Substitutions in a nanobody against an unannotated Actinomycetes protein

Target, an unannotated protein from an Actinomycetes bacterium: MIDMDAPQVAMQRGKELSEKLRAVNGVVEVRGKGLLLAAELKPELDAKKIASQLLDQGLIVNGVTSHALRLAPPLTVSSAEIDEAISIIKQVVQ

Starting nanobody binder, numbered sequentially along the chain: DVQLVESGGGLVQAGGSLRVSCAASGRTSGVRLMGWFRQAPGKEREFVAAIGLSGGSTYYADSVKGRFTISRDSAKNTVYLQMNSLKPEDTAVYYCAAAEVGEDAGLVLLSRFGYWGQGTQVTVSS

This is the structural model for those sequences.
């Protein structure tokens, strides 16, 4: 069960994720607060195709628009999991 | 703990159809995502399909899109994989899996699947 004191941890993990996403070549903007984030992709990238490729590499992404990925990891996400997710995103998007 | 029991495997001719099911029991209230993986002899276990138990979102490996359909019966804590247009390449042990993190999370590593069934053999003859 998620601890209801998790808002501070969620904000810290969200900042970590957001900063690392902004460093990905192919991500042009990151919006949102805490763990409720959206990554805007370069206009030439097809977000549905990207989501399918992420799944092939072991990452489920739910909530896709034409050129944005909605990224809301579980409240229990670890820094190591964030690094693994970012590695997969770089592999597919860059 | 969560127990997952697969059923419905068997032998089928190429082009045929088969449905496998997975019943979840035990401490299922935390289970948010259920799905199927498969492992052919000499190959690594691979993702097949998953379904979110709250919103019903579905995810499919490219190799099965259009041929396989995952669905659920929420009243029975059961998920199904309908496999149509089967090919010999679909021959594998099919494992049911579950995760306590759901599709509504919006970013989920497949390594989060922590509960596994014993598997059911699906064999597609040419």
């Amino acid at each position: 069960m998620i601890d209801m004191d998790a808002p501070q941890v969620a904000m810290q993990r969200g900042k970590e994720l957001s900063e690392k996403l902004r460093a990905v070549n192919g991500v042009v903007e990151v919006r949102g607060k805490g763990l409720l984030l959206a990554a805007e992709l370069k206009p030439e990238l097809d977000a549905k195709k990207i989501a399918s490729q992420l799944l092939d590499q072991g990452l489920i992404v739910n909530g896709v628009t034409s050129h944005a990925l909605r990224l809301a990891p579980p409240l229990t996400v670890s820094s190591a999991e964030i690094d693994e997710a970012i590695s997969i995103i770089k592999q597919v998007v860059q | 703990d969560v127990q997952l029991v697969e059923s419905g495997g068997g032998l089928v001719q190429a082009g045929g159809s088969l449905r496998v099911s997975c019943a979840a029991s035990g401490r299922t209230s935390g289970v948010r995502l259920m799905g199927w993986f498969r492992q052919a002899p000499g190959k690594e276990r691979e993702f097949v399909a998953a379904i979110g138990l709250s919103g019903g979102s579905t995810y499919y490996a490219d190799s099965v899109k259009g041929r396989f359909t995952i669905s659920r019966d929420s009243a029975k804590n059961t998920v199904y994989l309908q496999m149509n247009s089967l090919k010999p390449e679909d021959t594998a042990v099919y494992y049911c899996a579950a995760a306590e993190v759901g599709e509504d999370a919006g970013l989920v590593l497949l390594s989060r699947f922590g509960y596994w069934g014993q598997g059911t053999q699906v064999t597609v003859s040419s």

All structures and binding changes described here are computational predictions rather than experimental observations.

1. What happens when the starting binder, the first parent sequence, receives L33I in CDR1, Y59F in CDR2 and R112L in CDR3? Prediction: The effect is negative, so the parent stays. Binder R112 forms a salt bridge with target E81 and a hydrogen bond to target T76, whereas leucine merely rests against E81. Binder F59 packs on target I60 and N62 but lacks tyrosine's hydrogen bond to N62, and position 33 only grazes I60 either way. The lost polar bonds probably matter, though no substitution is isolated.

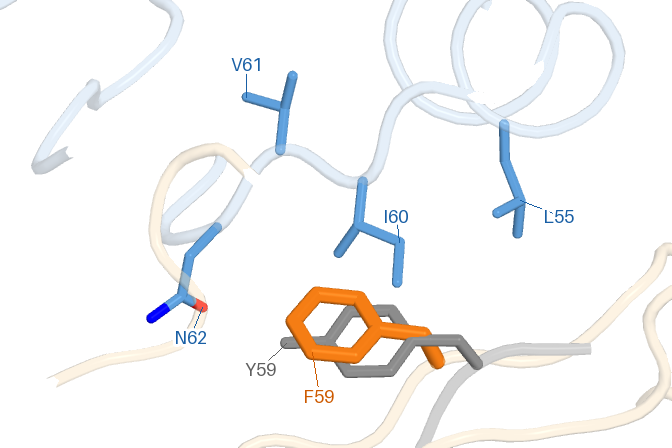
Binder Y59F near target L55, I60, V61 and N62, with the old side chain gray, the new one orange and target residues blue. In every panel, a dashed line is a polar contact in that particular model; the text counts only contacts that most of the models share.

2. How does a mutant with S57I and Y59R in CDR2 and G106Q in CDR3 fare? Prediction: It is neutral and is not kept. Binder I57 gains packing on target N62, and R59 trades packing on target I60 for hydrogen bonds to the target backbone. Binder Q106 keeps glycine's backbone bonds and reaches target G63, R70 and A72. Binder K65 and L110, however, lose target S52 and L55, respectively, so gains and losses may cancel.

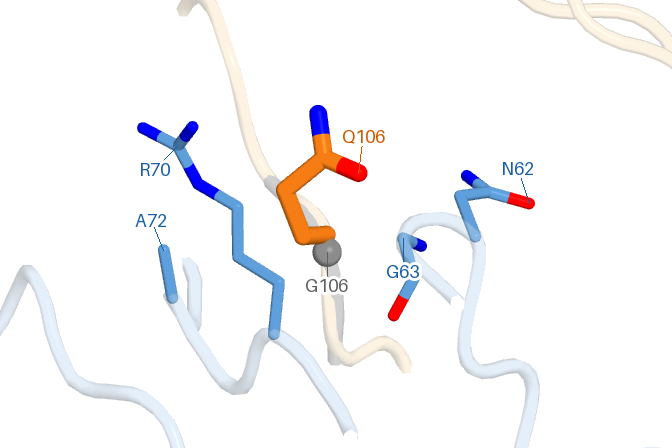
Binder G106Q near target N62, G63, R70 and A72.

3. What does S111R in CDR3 do? Prediction: It is expected to help, and this mutant becomes the parent sequence. Serine has no steady target contact, while the long, positive arginine forms a salt bridge with helical target E84. Binder R112 also gains packing on target P74. A second positive charge seems to suit the acidic patch of target E81 and E84.

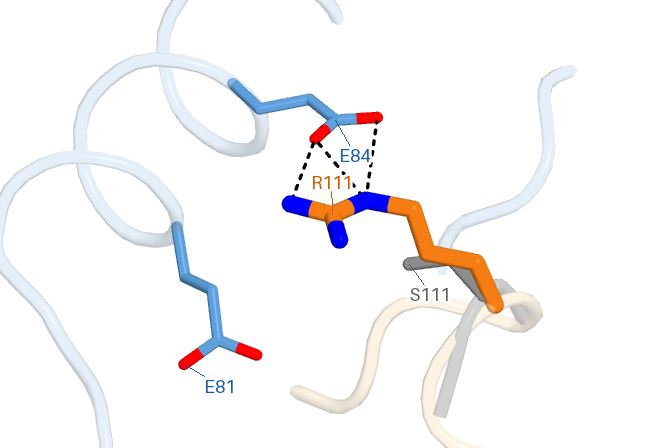
Binder S111R near target E81 and E84.

4. What follows from V101I, G102R and L110H, all in CDR3? Prediction: The combination is strongly deleterious and is dropped. In the parent, binder V101 and G102 lie by target P74, and L110 packs on target L55, G58 and I60. Polar histidine may suit that hydrophobic surface poorly, but the mutant cannot be placed reliably on the target, leaving the cause uncertain.

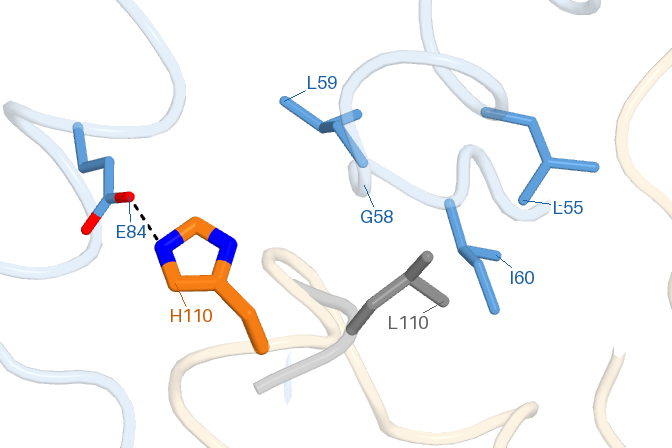
Binder L110H near target L55, G58, L59, I60 and E84.

5. How do G106F, L107K and L110T in CDR3 affect binding? Prediction: They diminish it greatly, and the parent stays. Binder L107 normally sits among target L17, L59, L71 and P73, where a charged lysine would probably be costly. Threonine shrinks the hydrophobic side chain at 110, while phenylalanine adds bulk at 106. No dependable complex emerges to distinguish these possibilities.

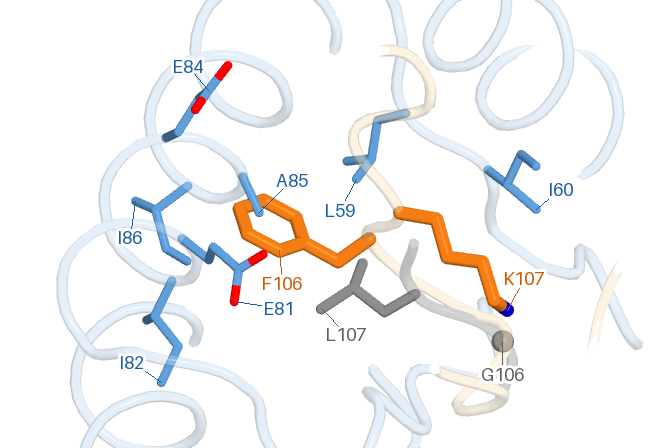
Binder G106F and L107K, overlaid on the parent's pose, with target L59, I60, E81, I82, E84, A85 and I86.

6. What is the effect of A105T alone in CDR3? Prediction: It is expected to hurt and is not adopted. Alanine packs on target P74, whereas the larger, more polar threonine packs on target A72 instead. In this sequence, the new contact apparently does not make up for the old one.

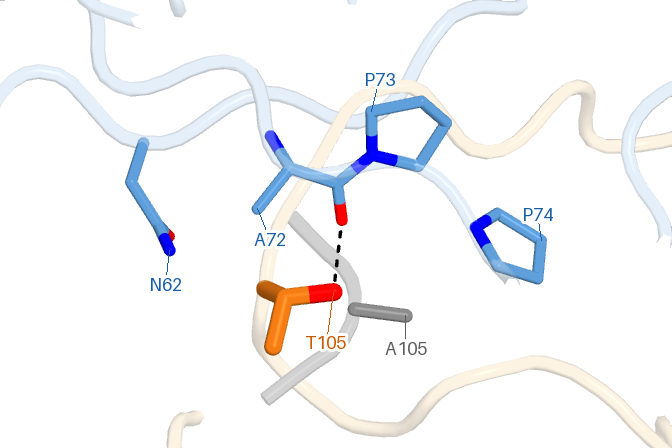
Binder A105T near target N62, A72, P73 and P74.

7. What comes of G102V, L107R and V108L in CDR3? Prediction: The effect is strongly negative, with no reliable binding arrangement, so the parent stays. Binder V108 ordinarily pairs its backbone with target I60 and packs on P74. Enlarging it could interfere, although a charge at the hydrophobic contact of binder L107 is again a likely culprit.

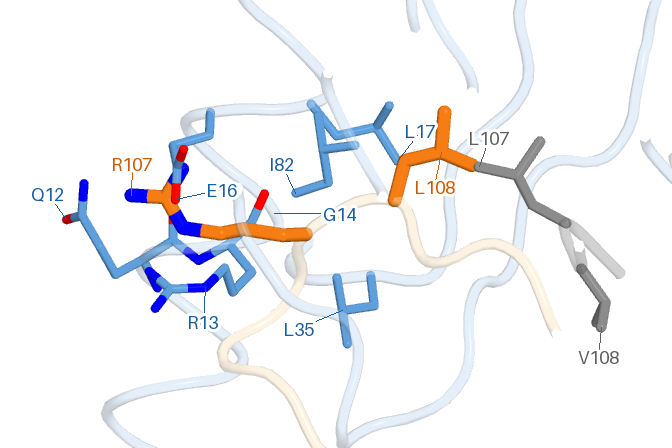
Binder L107R and V108L, overlaid on the parent's pose, with target Q12, R13, G14, E16, L17, L35 and I82.

8. How does pairing E100D with A105V in CDR3 turn out? Prediction: Binding is essentially unchanged, and neither is kept. Binder position 100 has no steady target contact with either acid. Valine at 105 retains the packing on target P74 and adds P73, suggesting room for a small nonpolar branch without an evident benefit.

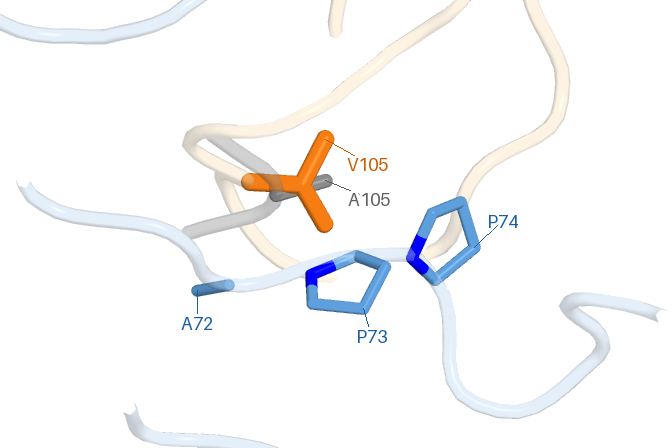
Binder A105V near target A72, P73 and P74.

9. What do D104W, A105I and L107R do to CDR3's interaction with the target? Prediction: They are expected to hurt badly and are discarded. Binder D104 only skims target R70 and A72, and A105 rests on P74; both gain bulk. The mutant's placement is uncertain, but like the other mutants with a charge at 107, it gives up a leucine suited to nonpolar surroundings.

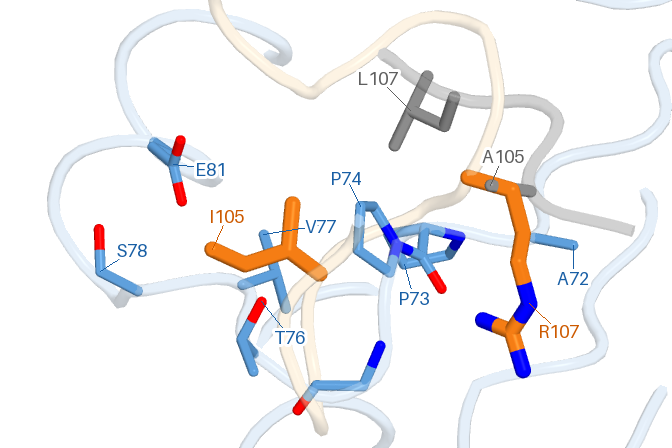
Binder L107R and A105I, overlaid on the parent's pose, with target A72, P73, P74, L75, T76, V77, S78 and E81.

10. What does L110Q in CDR3 do by itself? Prediction: It sharply diminishes binding, and leucine stays. The parent's L110 packs on target L55, G58 and I60 and makes a backbone hydrogen bond with G58. Glutamine is of similar size but polar, and yields no trustworthy complex. This isolated substitution suggests a need for hydrophobic packing, which also fits the mutants containing histidine or threonine here.

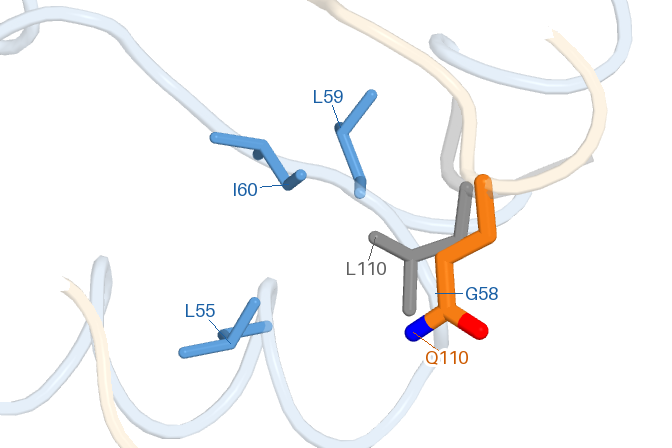
Binder L110Q near target L55, G58, L59 and I60.

11. How does Y59Q in CDR2 combine with D104W and G106L in CDR3? Prediction: The mutant is highly deleterious and is set aside. It removes the binder ring that packs on target I60 and adds two large side chains near target A72, whose backbone bonds with binder G106. Crowding is plausible, but the geometry is too uncertain to confirm it.

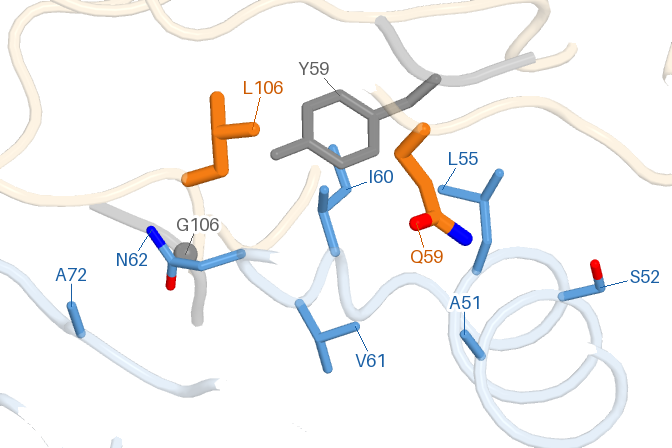
Binder G106L and Y59Q near target A51, S52, L55, I60, V61, N62 and A72.

12. What happens with G52S and G55D in CDR2? Prediction: Together they boost binding, and both enter the parent sequence. Neither binder position touches the target steadily before or after, although binder L107 gains a backbone hydrogen bond with target A72. Replacing flexible glycines might steady the loop, but their own contacts do not explain the gain.

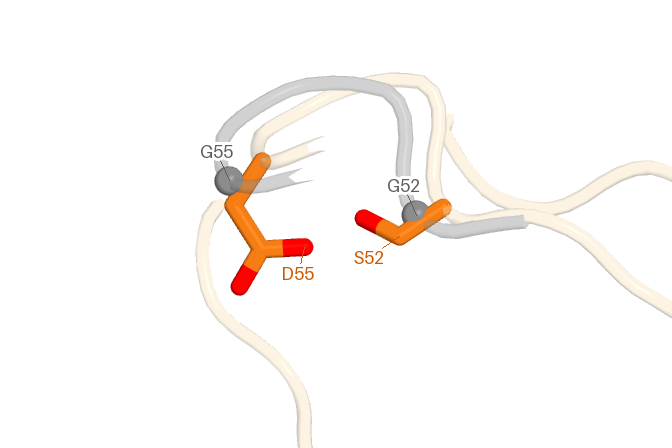
Binder G55D and G52S, with no target residue close enough to be drawn.

13. What is the effect of L33F in CDR1 with G106S and V108F in CDR3? Prediction: It is neutral, so the parent stays. Binder F33 packs on target N62 where leucine grazed I60. Binder S106 adds contacts with target N62, R70 and A72, and F108 adds packing on target I60 while keeping its backbone bond. Binder L110 loses target L55, perhaps offsetting these gains.

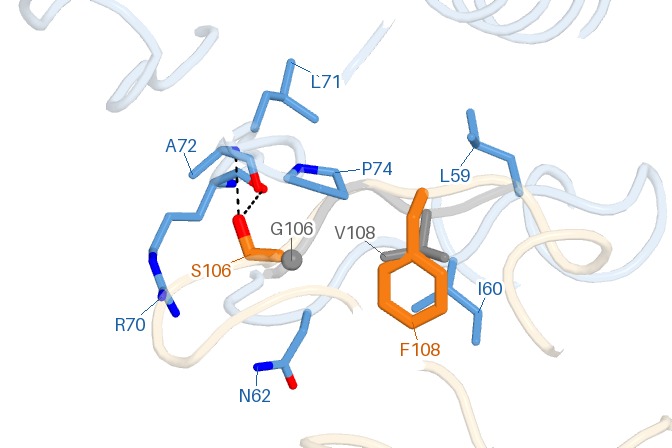
Binder G106S and V108F near target L59, I60, N62, R70, L71, A72 and P74.

14. How does a mutant with R32K in CDR1 and D104N and A105T in CDR3 compare? Prediction: It is beneficial and becomes the parent sequence. Binder position 32 still lacks a steady contact. Uncharged N104 brushes target L36 and the A72 to L75 loop, where aspartate brushed only A72, while binder T105 leaves target P74 and lightly meets I60 and A72. Removing a charge beside a nonpolar loop may help, but such faint contacts settle little. A105T alone was predicted to hurt an earlier parent, so its effect may depend on context.

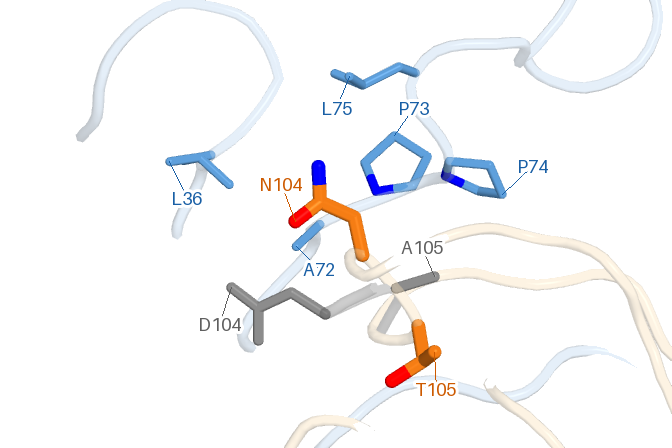
Binder D104N and A105T near target L36, A72, P73, P74 and L75.

15. What results from Y59D in CDR2 and G106H in CDR3? Prediction: Binding is greatly diminished, and both are dropped. Binder Y59 packs on target I60 and N62, a role that short, charged aspartate would probably fill poorly. Histidine adds a ring where binder G106 meets the backbone of target A72. Without a credible modelled complex, neither can be singled out.

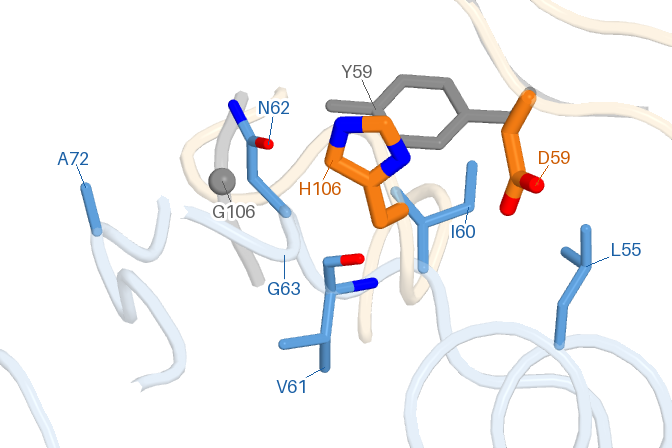
Binder G106H and Y59D, overlaid on the parent's pose, with target L55, I60, V61, N62, G63 and A72.

16. How does R112T in CDR3 fare? Prediction: The effect is strongly negative, and arginine stays. Threonine only grazes target E81, losing the salt bridge there, the hydrogen bond to target T76 and the packing on target P74. Binder S57 and L107 also lose hydrogen bonds to target N62 and A72, respectively. Together with the mutant containing R112L, this suggests that arginine's reach and charge matter.

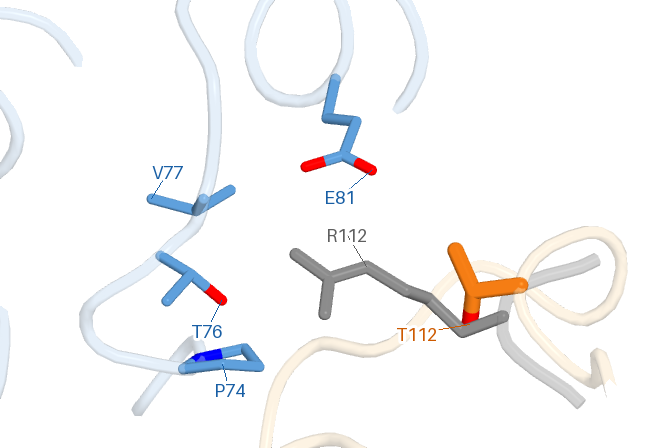
Binder R112T near target P74, T76, V77 and E81.

17. What do S57E and Y59W in CDR2 bring? Prediction: They leave binding about the same and are not kept. Binder E57 packs on target N62 in place of serine's hydrogen bond. Binder W59 preserves the aromatic packing on target I60 and N62 and bonds to the backbone of target V61. One hydrogen bond may simply replace another.

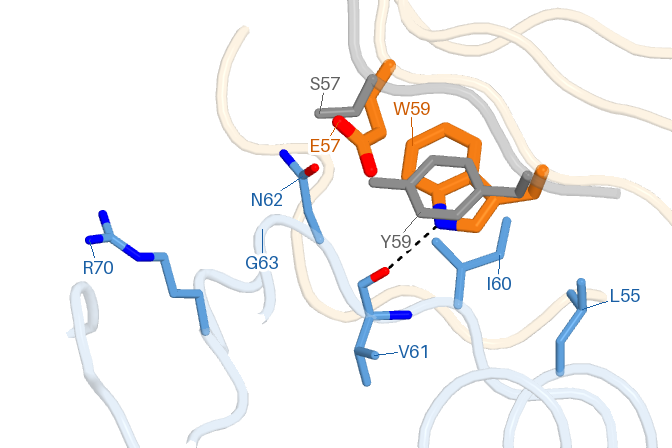
Binder Y59W and S57E near target L55, I60, V61, N62, G63 and R70.

The best design is mutant 14, which carries R32K, G52S, G55D, D104N, A105T and S111R. It is predicted to bind far better than the starting nanobody, with a confidently modelled interface.

Final sequence: DVQLVESGGGLVQAGGSLRVSCAASGRTSGVKLMGWFRQAPGKEREFVAAISLSDGSTYYADSVKGRFTISRDSAKNTVYLQMNSLKPEDTAVYYCAAAEVGENTGLVLLRRFGYWGQGTQVTVSS

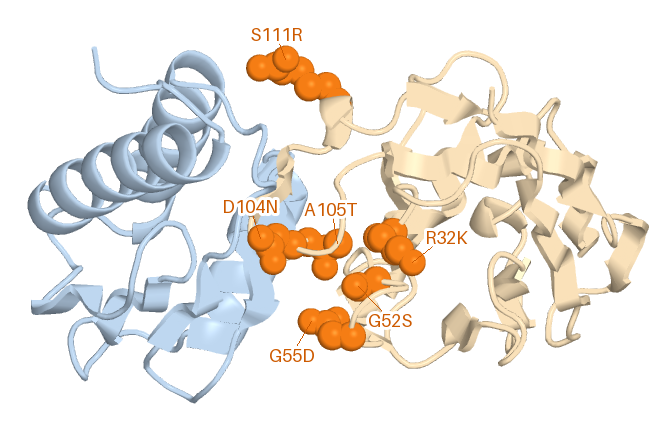
The final complex, with the target pale blue, the binder pale orange and side chains that differ from the start as orange spheres.

The predictions favor an interface carried by CDR3, with hydrophobic side chains at its center. Binder L107 sits among target L17, L59, L71 and P73, L109 packs on target L59, E81 and E84, and L110 covers target L55, G58 and I60. Backbone hydrogen bonds join binder G106 and L107 to target A72, V108 to target I60, and L110 to target G58. Beside these, the predictions favor arginines at binder 111 and 112, paired with target E84 and E81.

Support comes from binder V101 and V108 on target P74, and from framework F47 and K65 on target L55 and S52. In CDR2, an aromatic residue at 59 suits target I60 and N62, S57 hydrogen-bonds to target N62, and D55 forms a salt bridge with target R70 in the final model.

The predictions most clearly disfavor a polar side chain at binder 110 and loss of the arginine at 112. A positive charge at 107, tryptophan at 104, and phenylalanine, leucine or histidine at 106 also look risky, though each appears only alongside other substitutions. Serine and glutamine at 106 seem tolerated, but extra contacts alone do not ensure better predicted binding.